# Fitting a nanobody to HigB1

The starting design was a 115-residue nanobody with all three binding loops resting on a largely helical surface of HigB1, a probable endoribonuclease from Mycobacterium tuberculosis.

Target sequence: MPPPDPAAMGTWKFFRASVDGRPVFKKEFDKLPDQARAALIVLMQRYLVGDLAAGSIKPIRGDILELRWHEANNHFRVLFFRWGQHPVALTAFYKNQQKTPKTKIETALDRQKIWKRAFGDTPPI

Starting nanobody: QLQLVESGGGLVQAGGSMRLSCAASRNIKFDPVGWHRQAPGKQRELVAKILVTIITYADSVKGRFTISRDNTKNTVYLQMNSLKVEDTAVYYCAASSILENQSYWGQGTQVTVSS

A model of the two together, with the target as the first chain:
Amino acid sequence: MPPPDPAAMGTWKFFRASVDGRPVFKKEFDKLPDQARAALIVLMQRYLVGDLAAGSIKPIRGDILELRWHEANNHFRVLFFRWGQHPVALTAFYKNQQKTPKTKIETALDRQKIWKRAFGDTPPI
Amino acid sequence: QLQLVESGGGLVQAGGSMRLSCAASRNIKFDPVGWHRQAPGKQRELVAKILVTIITYADSVKGRFTISRDNTKNTVYLQMNSLKVEDTAVYYCAASSILENQSYWGQGTQVTVSS
């Protein structure tokens, strides 16, 4: 009996302004501490297979979602949106307060628009 | 921008053990790294993968092979125990930089298991 086809999972995409653009999200993500980066990568993988604990994702504004992790009072966030089957990570940041800063939300909304203009409203296929 | 060099392959008798090494030219702590193999006339298949703390094995090697990582040496290992003739293949190390949307492959190392 053949194994079941893996669900038509998306893969994570990471913000850049154009096909050959600078890796903007990667530069932001790489500024986070090792423990936060490790935790967020695990959560990203769990998102793809539908295995996230409650509270790991929060709707923010419009189509923008927030992937959340914290250690004590140090909060680490990835803002993303769903692009068909693919989550697109738009910005990563640290905060020492629970509330997501308005400037980060505005950045994510701007980057979502830039992404759709450069890569289309939906993924190719 | 990422070079991977496999080592440790060779000839071994069935039932024996062998350890493969994959040395990376930079820190790969947060990159998925995997071992693939290709036997003559067959498609390349995933053998084992490590992503941070998540480890995956092909069913055919579970319990016999162990993947591990030494971040201080930027090296990923494949410990192969209880080797069988059907494990004979060229073994490739592969890493993905998911944040750069790129994949990198080593040149491969031959593993030959004789009966």
């Amino acid at each position: 009996m053949p194994p079941p086809d893996p669900a038509a999972m998306g893969t994570w995409k990471f913000f850049r302004a154009s096909v050959d653009g600078r890796p903007v999200f990667k530069k932001e993500f790489d500024k986070l501490p090792d423990q936060a980066r490790a935790a967020l990568i695990v959560l990203m993988q769990r998102y793809l297979v539908g295995d996230l604990a409650a509270g790991s994702i929060k709707p923010i504004r419009g189509d923008i979602l927030e992937l959340r992790w914290h250690e004590a009072n140090n909060h680490f966030r990835v803002l993303f949106f769903r692009w068909g089957q693919h989550p697109v990570a738009l910005t990563a940041f640290y905060k020492n307060q629970q509330k997501t800063p308005k400037t980060k939300i505005e950045t994510a909304l701007d980057r979502q628009k830039i992404w759709k203009r450069a890569f289309g409203d939906t993924p190719p296929i | 921008q990422l070079q991977l060099v496999e080592s440790g392959g060779g000839l071994v008798q069935a039932g024996g053990s062998m350890r493969l090494s994959c040395a990376a030219s930079r820190n790969i702590k947060f990159d998925p790294v995997g071992w693939h193999r290709q036997a003559p006339g067959k498609q390349r298949e995933l053998v084992a993968k490590i992503l941070v703390t998540i480890i995956t094995y092909a069913d055919s090697v579970k319990g016999r092979f162990t993947i591990s990582r030494d971040n201080t040496k930027n090296t990923v290992y494949l410990q192969m125990n209880s080797l069988k003739v059907e494990d004979t293949a060229v073994y490739y190390c592969a890493a993905s930089s998911i944040l750069e949307n790129q994949s990198y492959w080593g040149q491969g190392t031959q593993v030959t298991v004789s009966s």

All structures and effects on binding here were computed, and none was tested experimentally. Residues are numbered sequentially along each chain, without an antibody numbering scheme.

In the binder's CDR1, K29 formed a salt bridge with target D34, while F30 lay against target D34, R37, A38 and I41. In CDR2, L51, V52 and I54 together covered target A38, I41, V42 and Q45. In CDR3, I98 touched target F14, L99 nestled among target F14, F25, K26 and F29, and E100 paired with target K26.

Each mutant was made from the best design so far, the incumbent. All changes were in the binder.

## 1. I54->T and L99->F

The first mutant replaced I54, which touched target Q45, and L99, which sat in the target's phenylalanine cluster. The pair rendered the binder more potent in predicted binding, and this mutant became the incumbent.

The pose shifted. T54 made no lasting contact, F99 kept the leucine's partners, and binder I98 and N101 reached target M44 and T11, respectively. An aromatic ring plausibly suited the cluster, but neither change was tested alone.

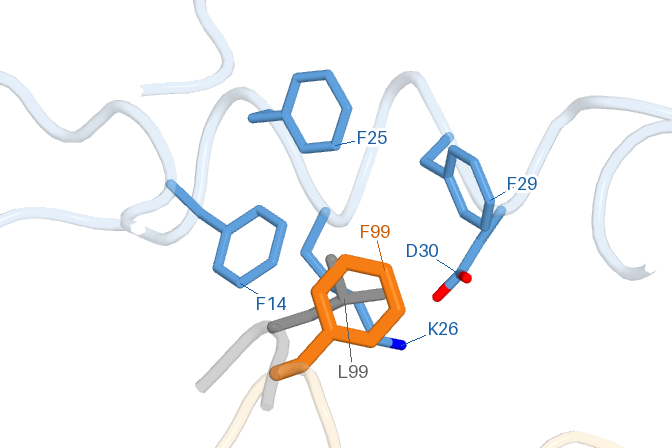
L99->F beside target F14, F25, K26, F29 and D30, with the old side chain gray, the new one orange and target residues blue. Each close-up shows one of several predicted models, with close polar atoms joined by dashes; the discussion ignores those that don't recur across predictions.

## 2. T54->I and S97->D

Neither T54 nor S97 had a steady partner on the target. Predicted binding after T54->I and S97->D improved, and both were carried forward.

In another shift of pose, the restored I54 met target V42 and Q45, and binder V52 gained target I41 and V42. The contacts with target M44 and T11 disappeared. D97 touched nothing consistently, so better hydrophobic packing by CDR2 was one possible explanation, though the added charge may also have mattered.

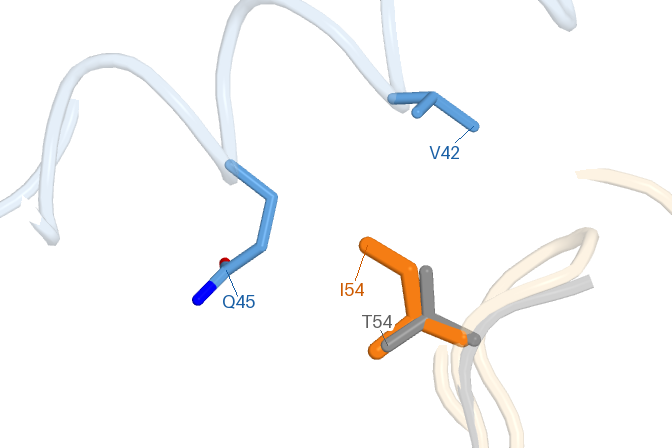
T54->I beside target V42 and Q45, with the old binder laid onto the new pose.

## 3. T53->G and F99->L

Binder T53 only grazed target V42, whereas F99 occupied the phenylalanine cluster. Modeled engagement by the T53->G, F99->L mutant waned sharply, and the incumbent stayed.

No reliable pose emerged, leaving no contacts to interpret, and this mutant alone could not separate the two changes.

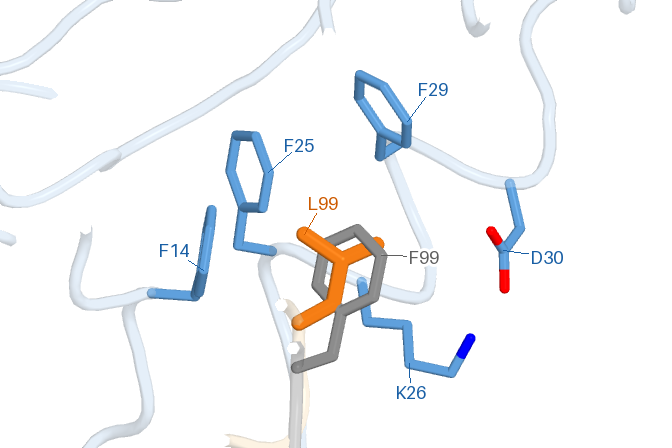
F99->L with target F14, F25, K26, F29 and D30.

## 4. F30->V

F30->V removed the ring that lay across target D34, R37, A38 and I41. It rendered the binder less potent in the prediction and was dropped.

V30 retained all of those partners except D34. Binder V52 also lost target I41, and binder I54 lost target Q45. Valine was probably too short to cover this stretch of helix.

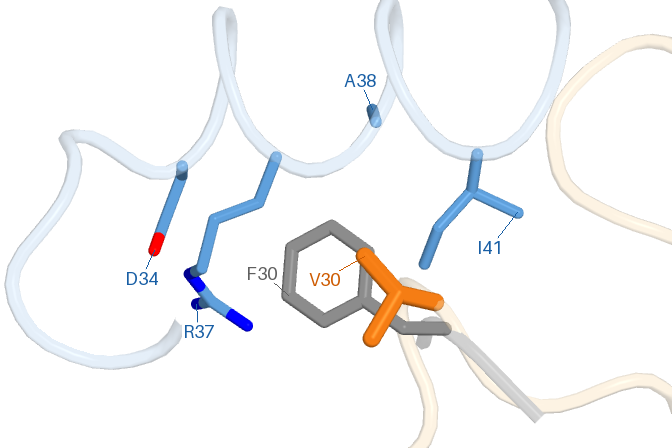
F30->V with target D34, R37, A38 and I41.

## 5. T53->G

This time T53->G came alone, removing a side chain that brushed target V42. Computed binding was reduced, so the incumbent stood.

G53 made no steady contact, and its neighbors V52 and I54 both lost target V42. New CDR3 contacts with target R16 and P23 did not make up the difference. Glycine loosens a backbone, so threonine may have helped hold CDR2 in shape.

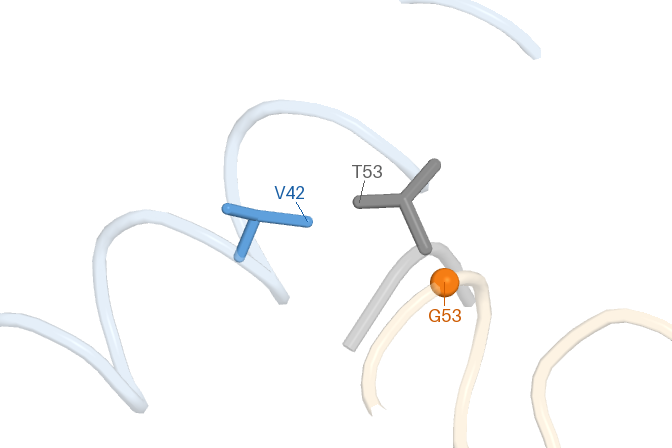
T53->G beside target V42.

## 6. F99->L and S103->D

These changes replaced F99, seated against target F14, F25, K26 and F29, and S103, which had no regular partner. Predicted engagement fell steeply, and neither was kept.

L99 no longer reached target F29, and D103 found no partner. Thinner coverage of the cluster may have contributed, although an effect of the new charge could not be excluded.

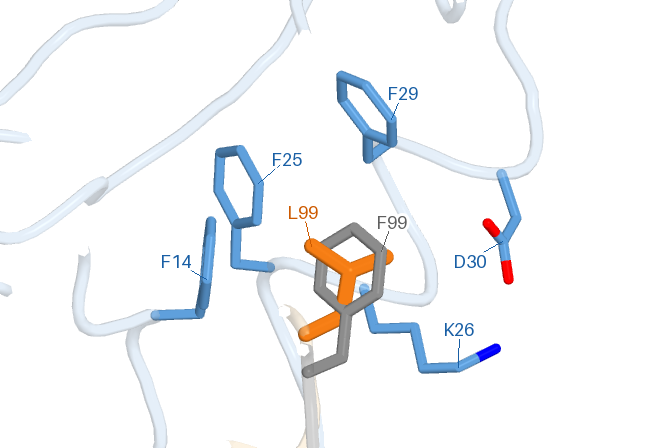
F99->L among target F14, F25, K26, F29 and D30.

## 7. F99->L and E100->A

Here the change to F99 in the cluster came with E100->A. In the incumbent, E100 formed a salt bridge with target R16. The pair was predicted to render the binder far less potent and was discarded.

The binder could not be placed with confidence. Losing the ring, the salt bridge or both might have been responsible.

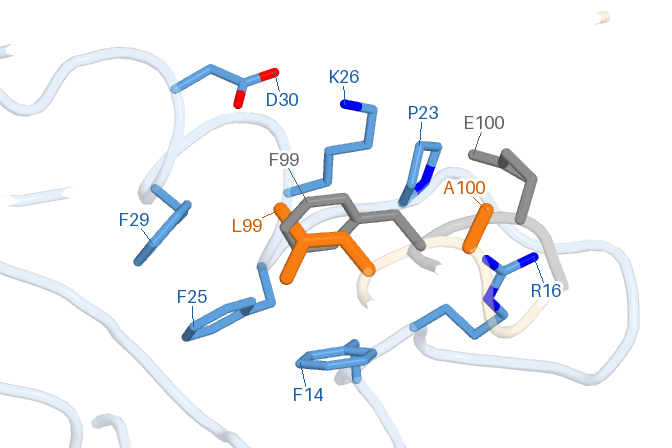
F99->L and E100->A with target F14, R16, P23, F25, K26, F29 and D30.

## 8. F99->L and E100->Q

F99->L was next paired with E100->Q, which kept the size of the glutamate facing target R16 but removed its charge. Modeled binding was greatly reduced, and the incumbent remained.

Again there was no trustworthy pose. Alongside L99, a longer polar side chain apparently served no better than alanine.

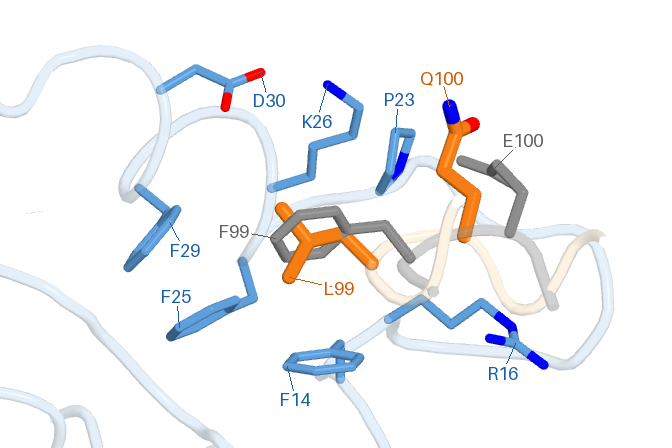
F99->L and E100->Q with target F14, R16, P23, F25, K26, F29 and D30.

## 9. F30->Y and V52->S

F30->Y added a hydroxyl to the ring on target D34, R37, A38 and I41. V52->S made a residue on target A38, I41 and V42 small and polar. Computed engagement waned drastically, and both changes were set aside.

Y30 kept the ring's contacts and added hydrogen bonds to target D34 and R37, but S52 only skimmed target A38 and V42. Binder L51 lost target I41, and binder E100 lost its salt bridge. The lost hydrophobic packing may have outweighed the new bonds, though neither change was isolated.

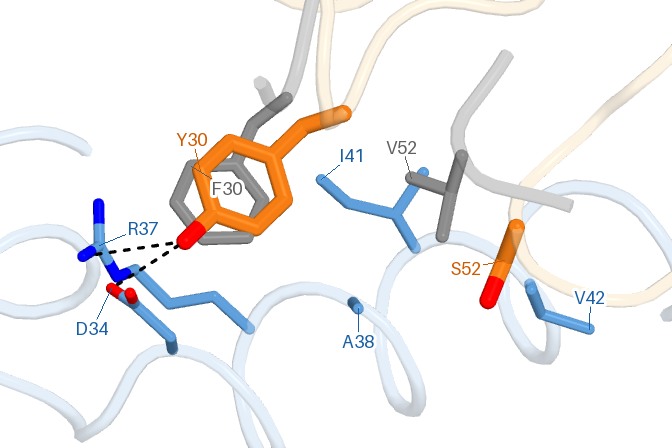
F30->Y and V52->S with target D34, R37, A38, I41 and V42.

## 10. F99->L

On its own, F99->L exchanged the ring in the target's phenylalanine cluster for a smaller, branched side chain. It left the binder far less potent in the prediction, so F99 stayed.

No dependable pose was found. This change was enough to account for the large losses in mutants 3, 6, 7 and 8, which therefore said little about its companions. This particular incumbent seemed to rely on the ring.

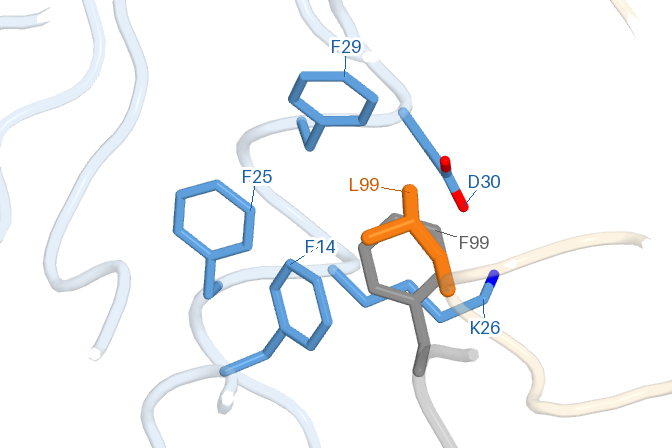
F99->L beside target F14, F25, K26, F29 and D30.

## 11. V52->M and T53->F

Larger side chains replaced V52, which sat on target A38, I41 and V42, and T53, at the edge of target V42. Predicted binding was reduced, and the incumbent held.

The pose moved, putting M52 against target D34 and A38, and F53 against target Q35. Binder F30 lost target A38 and I41. The combined bulk probably pushed the loops out of their earlier fit.

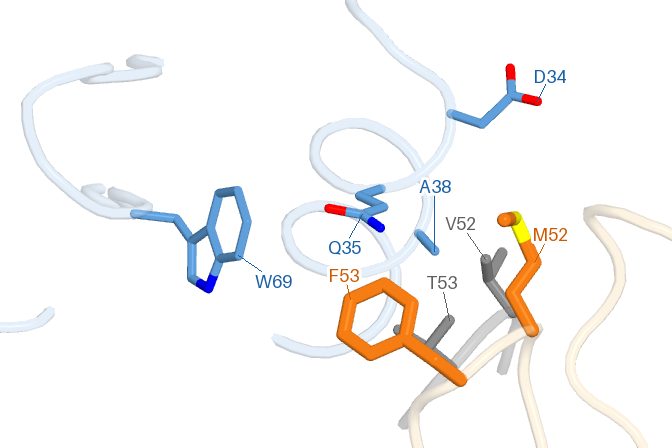
V52->M and T53->F with target D34, Q35, A38 and W69, the old binder laid onto the new pose.

## 12. P32->L and F99->L

This mutant changed P32, a CDR1 residue with no steady target contact, along with F99 in the cluster. Modeled engagement intensified, making it the new incumbent.

L32 had no steady contact either, but L99 reached target F14, F25, K26 and F29. Binder D97 formed a salt bridge with target K26, while binder E100 gave up its bridge to target R16 and leaned on that same lysine.

Only P32->L separated this mutant from mutant 10, so it was what made L99 acceptable here. Its effect was presumably indirect: replacing a rigid proline may have let the loops settle differently.

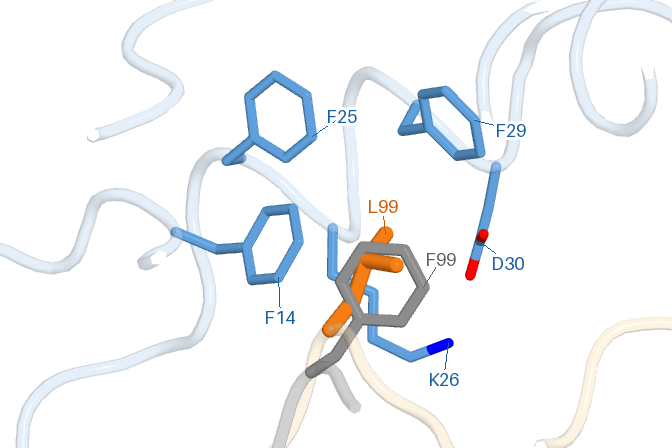
F99->L with target F14, F25, K26, F29 and D30.

## 13. T53->G and E100->A

These changes trimmed T53, lightly touching target V42, and E100, now resting on target P23 and K26. They rendered the binder neither more nor less potent in predicted binding, and the incumbent was retained.

A100 touched target K26 and made a backbone hydrogen bond to target R16. G53 had no lasting partner, and binder V52 again lost target V42. A gain and a loss may have canceled.

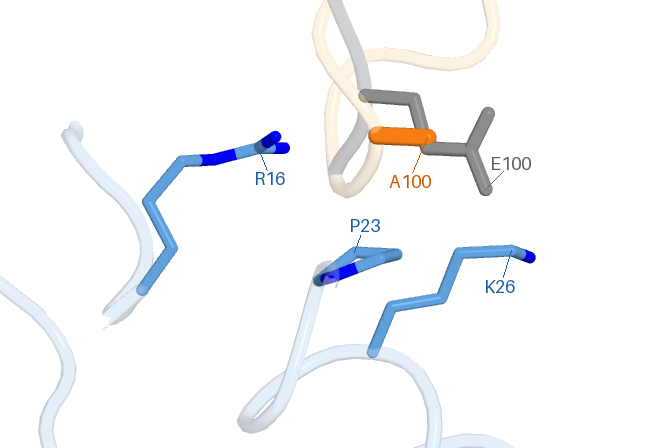
E100->A with target R16, P23 and K26.

## 14. E100->A

E100->A alone shortened the side chain lying on target P23 and K26. Computed binding improved, and the change was carried forward.

A100 again touched target K26 and bonded through its backbone to target R16, this time with CDR2's packing intact. With binder D97 already paired with the lysine, the glutamate's charge was probably dispensable, and alanine may have eased the backbone's approach. The comparison with mutant 13 confirmed a predicted cost for T53->G.

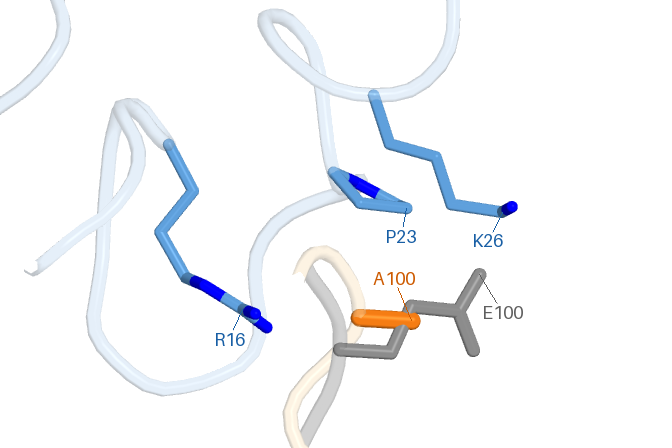
E100->A beside target R16, P23 and K26.

## 15. K29->R and T53->G

K29->R altered the salt-bridge partner of target D34, while T53->G removed the light touch on target V42. Predicted engagement waned, and neither was adopted.

R29 preserved the bridge, and G53 made no steady contact. Binder V52 lost target V42, and binder A100 lost its hydrogen bond to target R16. Glycine was the likelier cause, given its earlier behavior, but arginine was never tested alone.

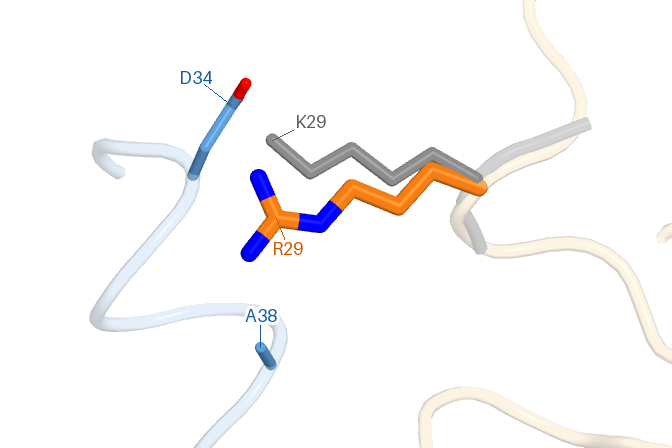
K29->R with target D34 and A38.

## What HigB1 wants from a binder

The best design was mutant 14, with far better predicted binding than the start and a confidently modeled interface. Positions 54 and 99 had returned to their original residues, leaving P32->L, S97->D and E100->A.

Final nanobody: QLQLVESGGGLVQAGGSMRLSCAASRNIKFDLVGWHRQAPGKQRELVAKILVTIITYADSVKGRFTISRDNTKNTVYLQMNSLKVEDTAVYYCAASDILANQSYWGQGTQVTVSS

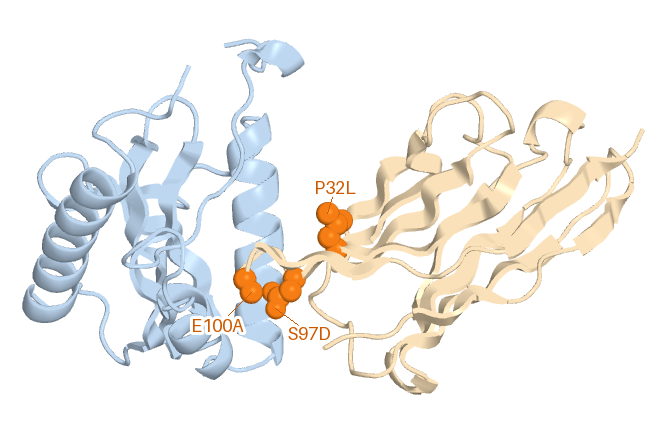
The final complex, with the target pale blue, the binder pale orange and the side chains from P32->L, S97->D and E100->A as orange spheres.

The predictions favored hydrophobic coverage of two patches. Along the target helix from D34 to Q45, that meant an aromatic ring at binder position 30 and aliphatic side chains at 51, 52 and 54, apparently supported by T53. At target F14, F25 and F29, it meant a hydrophobic residue at binder position 99. In designs carrying D97, phenylalanine suited that position alongside P32, whereas leucine fared well only with L32.

Around those patches, the favored design placed a positive residue at binder position 29 against target D34, an aspartate at 97 against target K26, and a small residue at 100 whose backbone met target R16.

The predictions argued against shrinking binder F30 or putting glycine at 53. Less certainly, since those changes came in pairs, they also disfavored a polar residue at 52 and extra bulk at 52 and 53.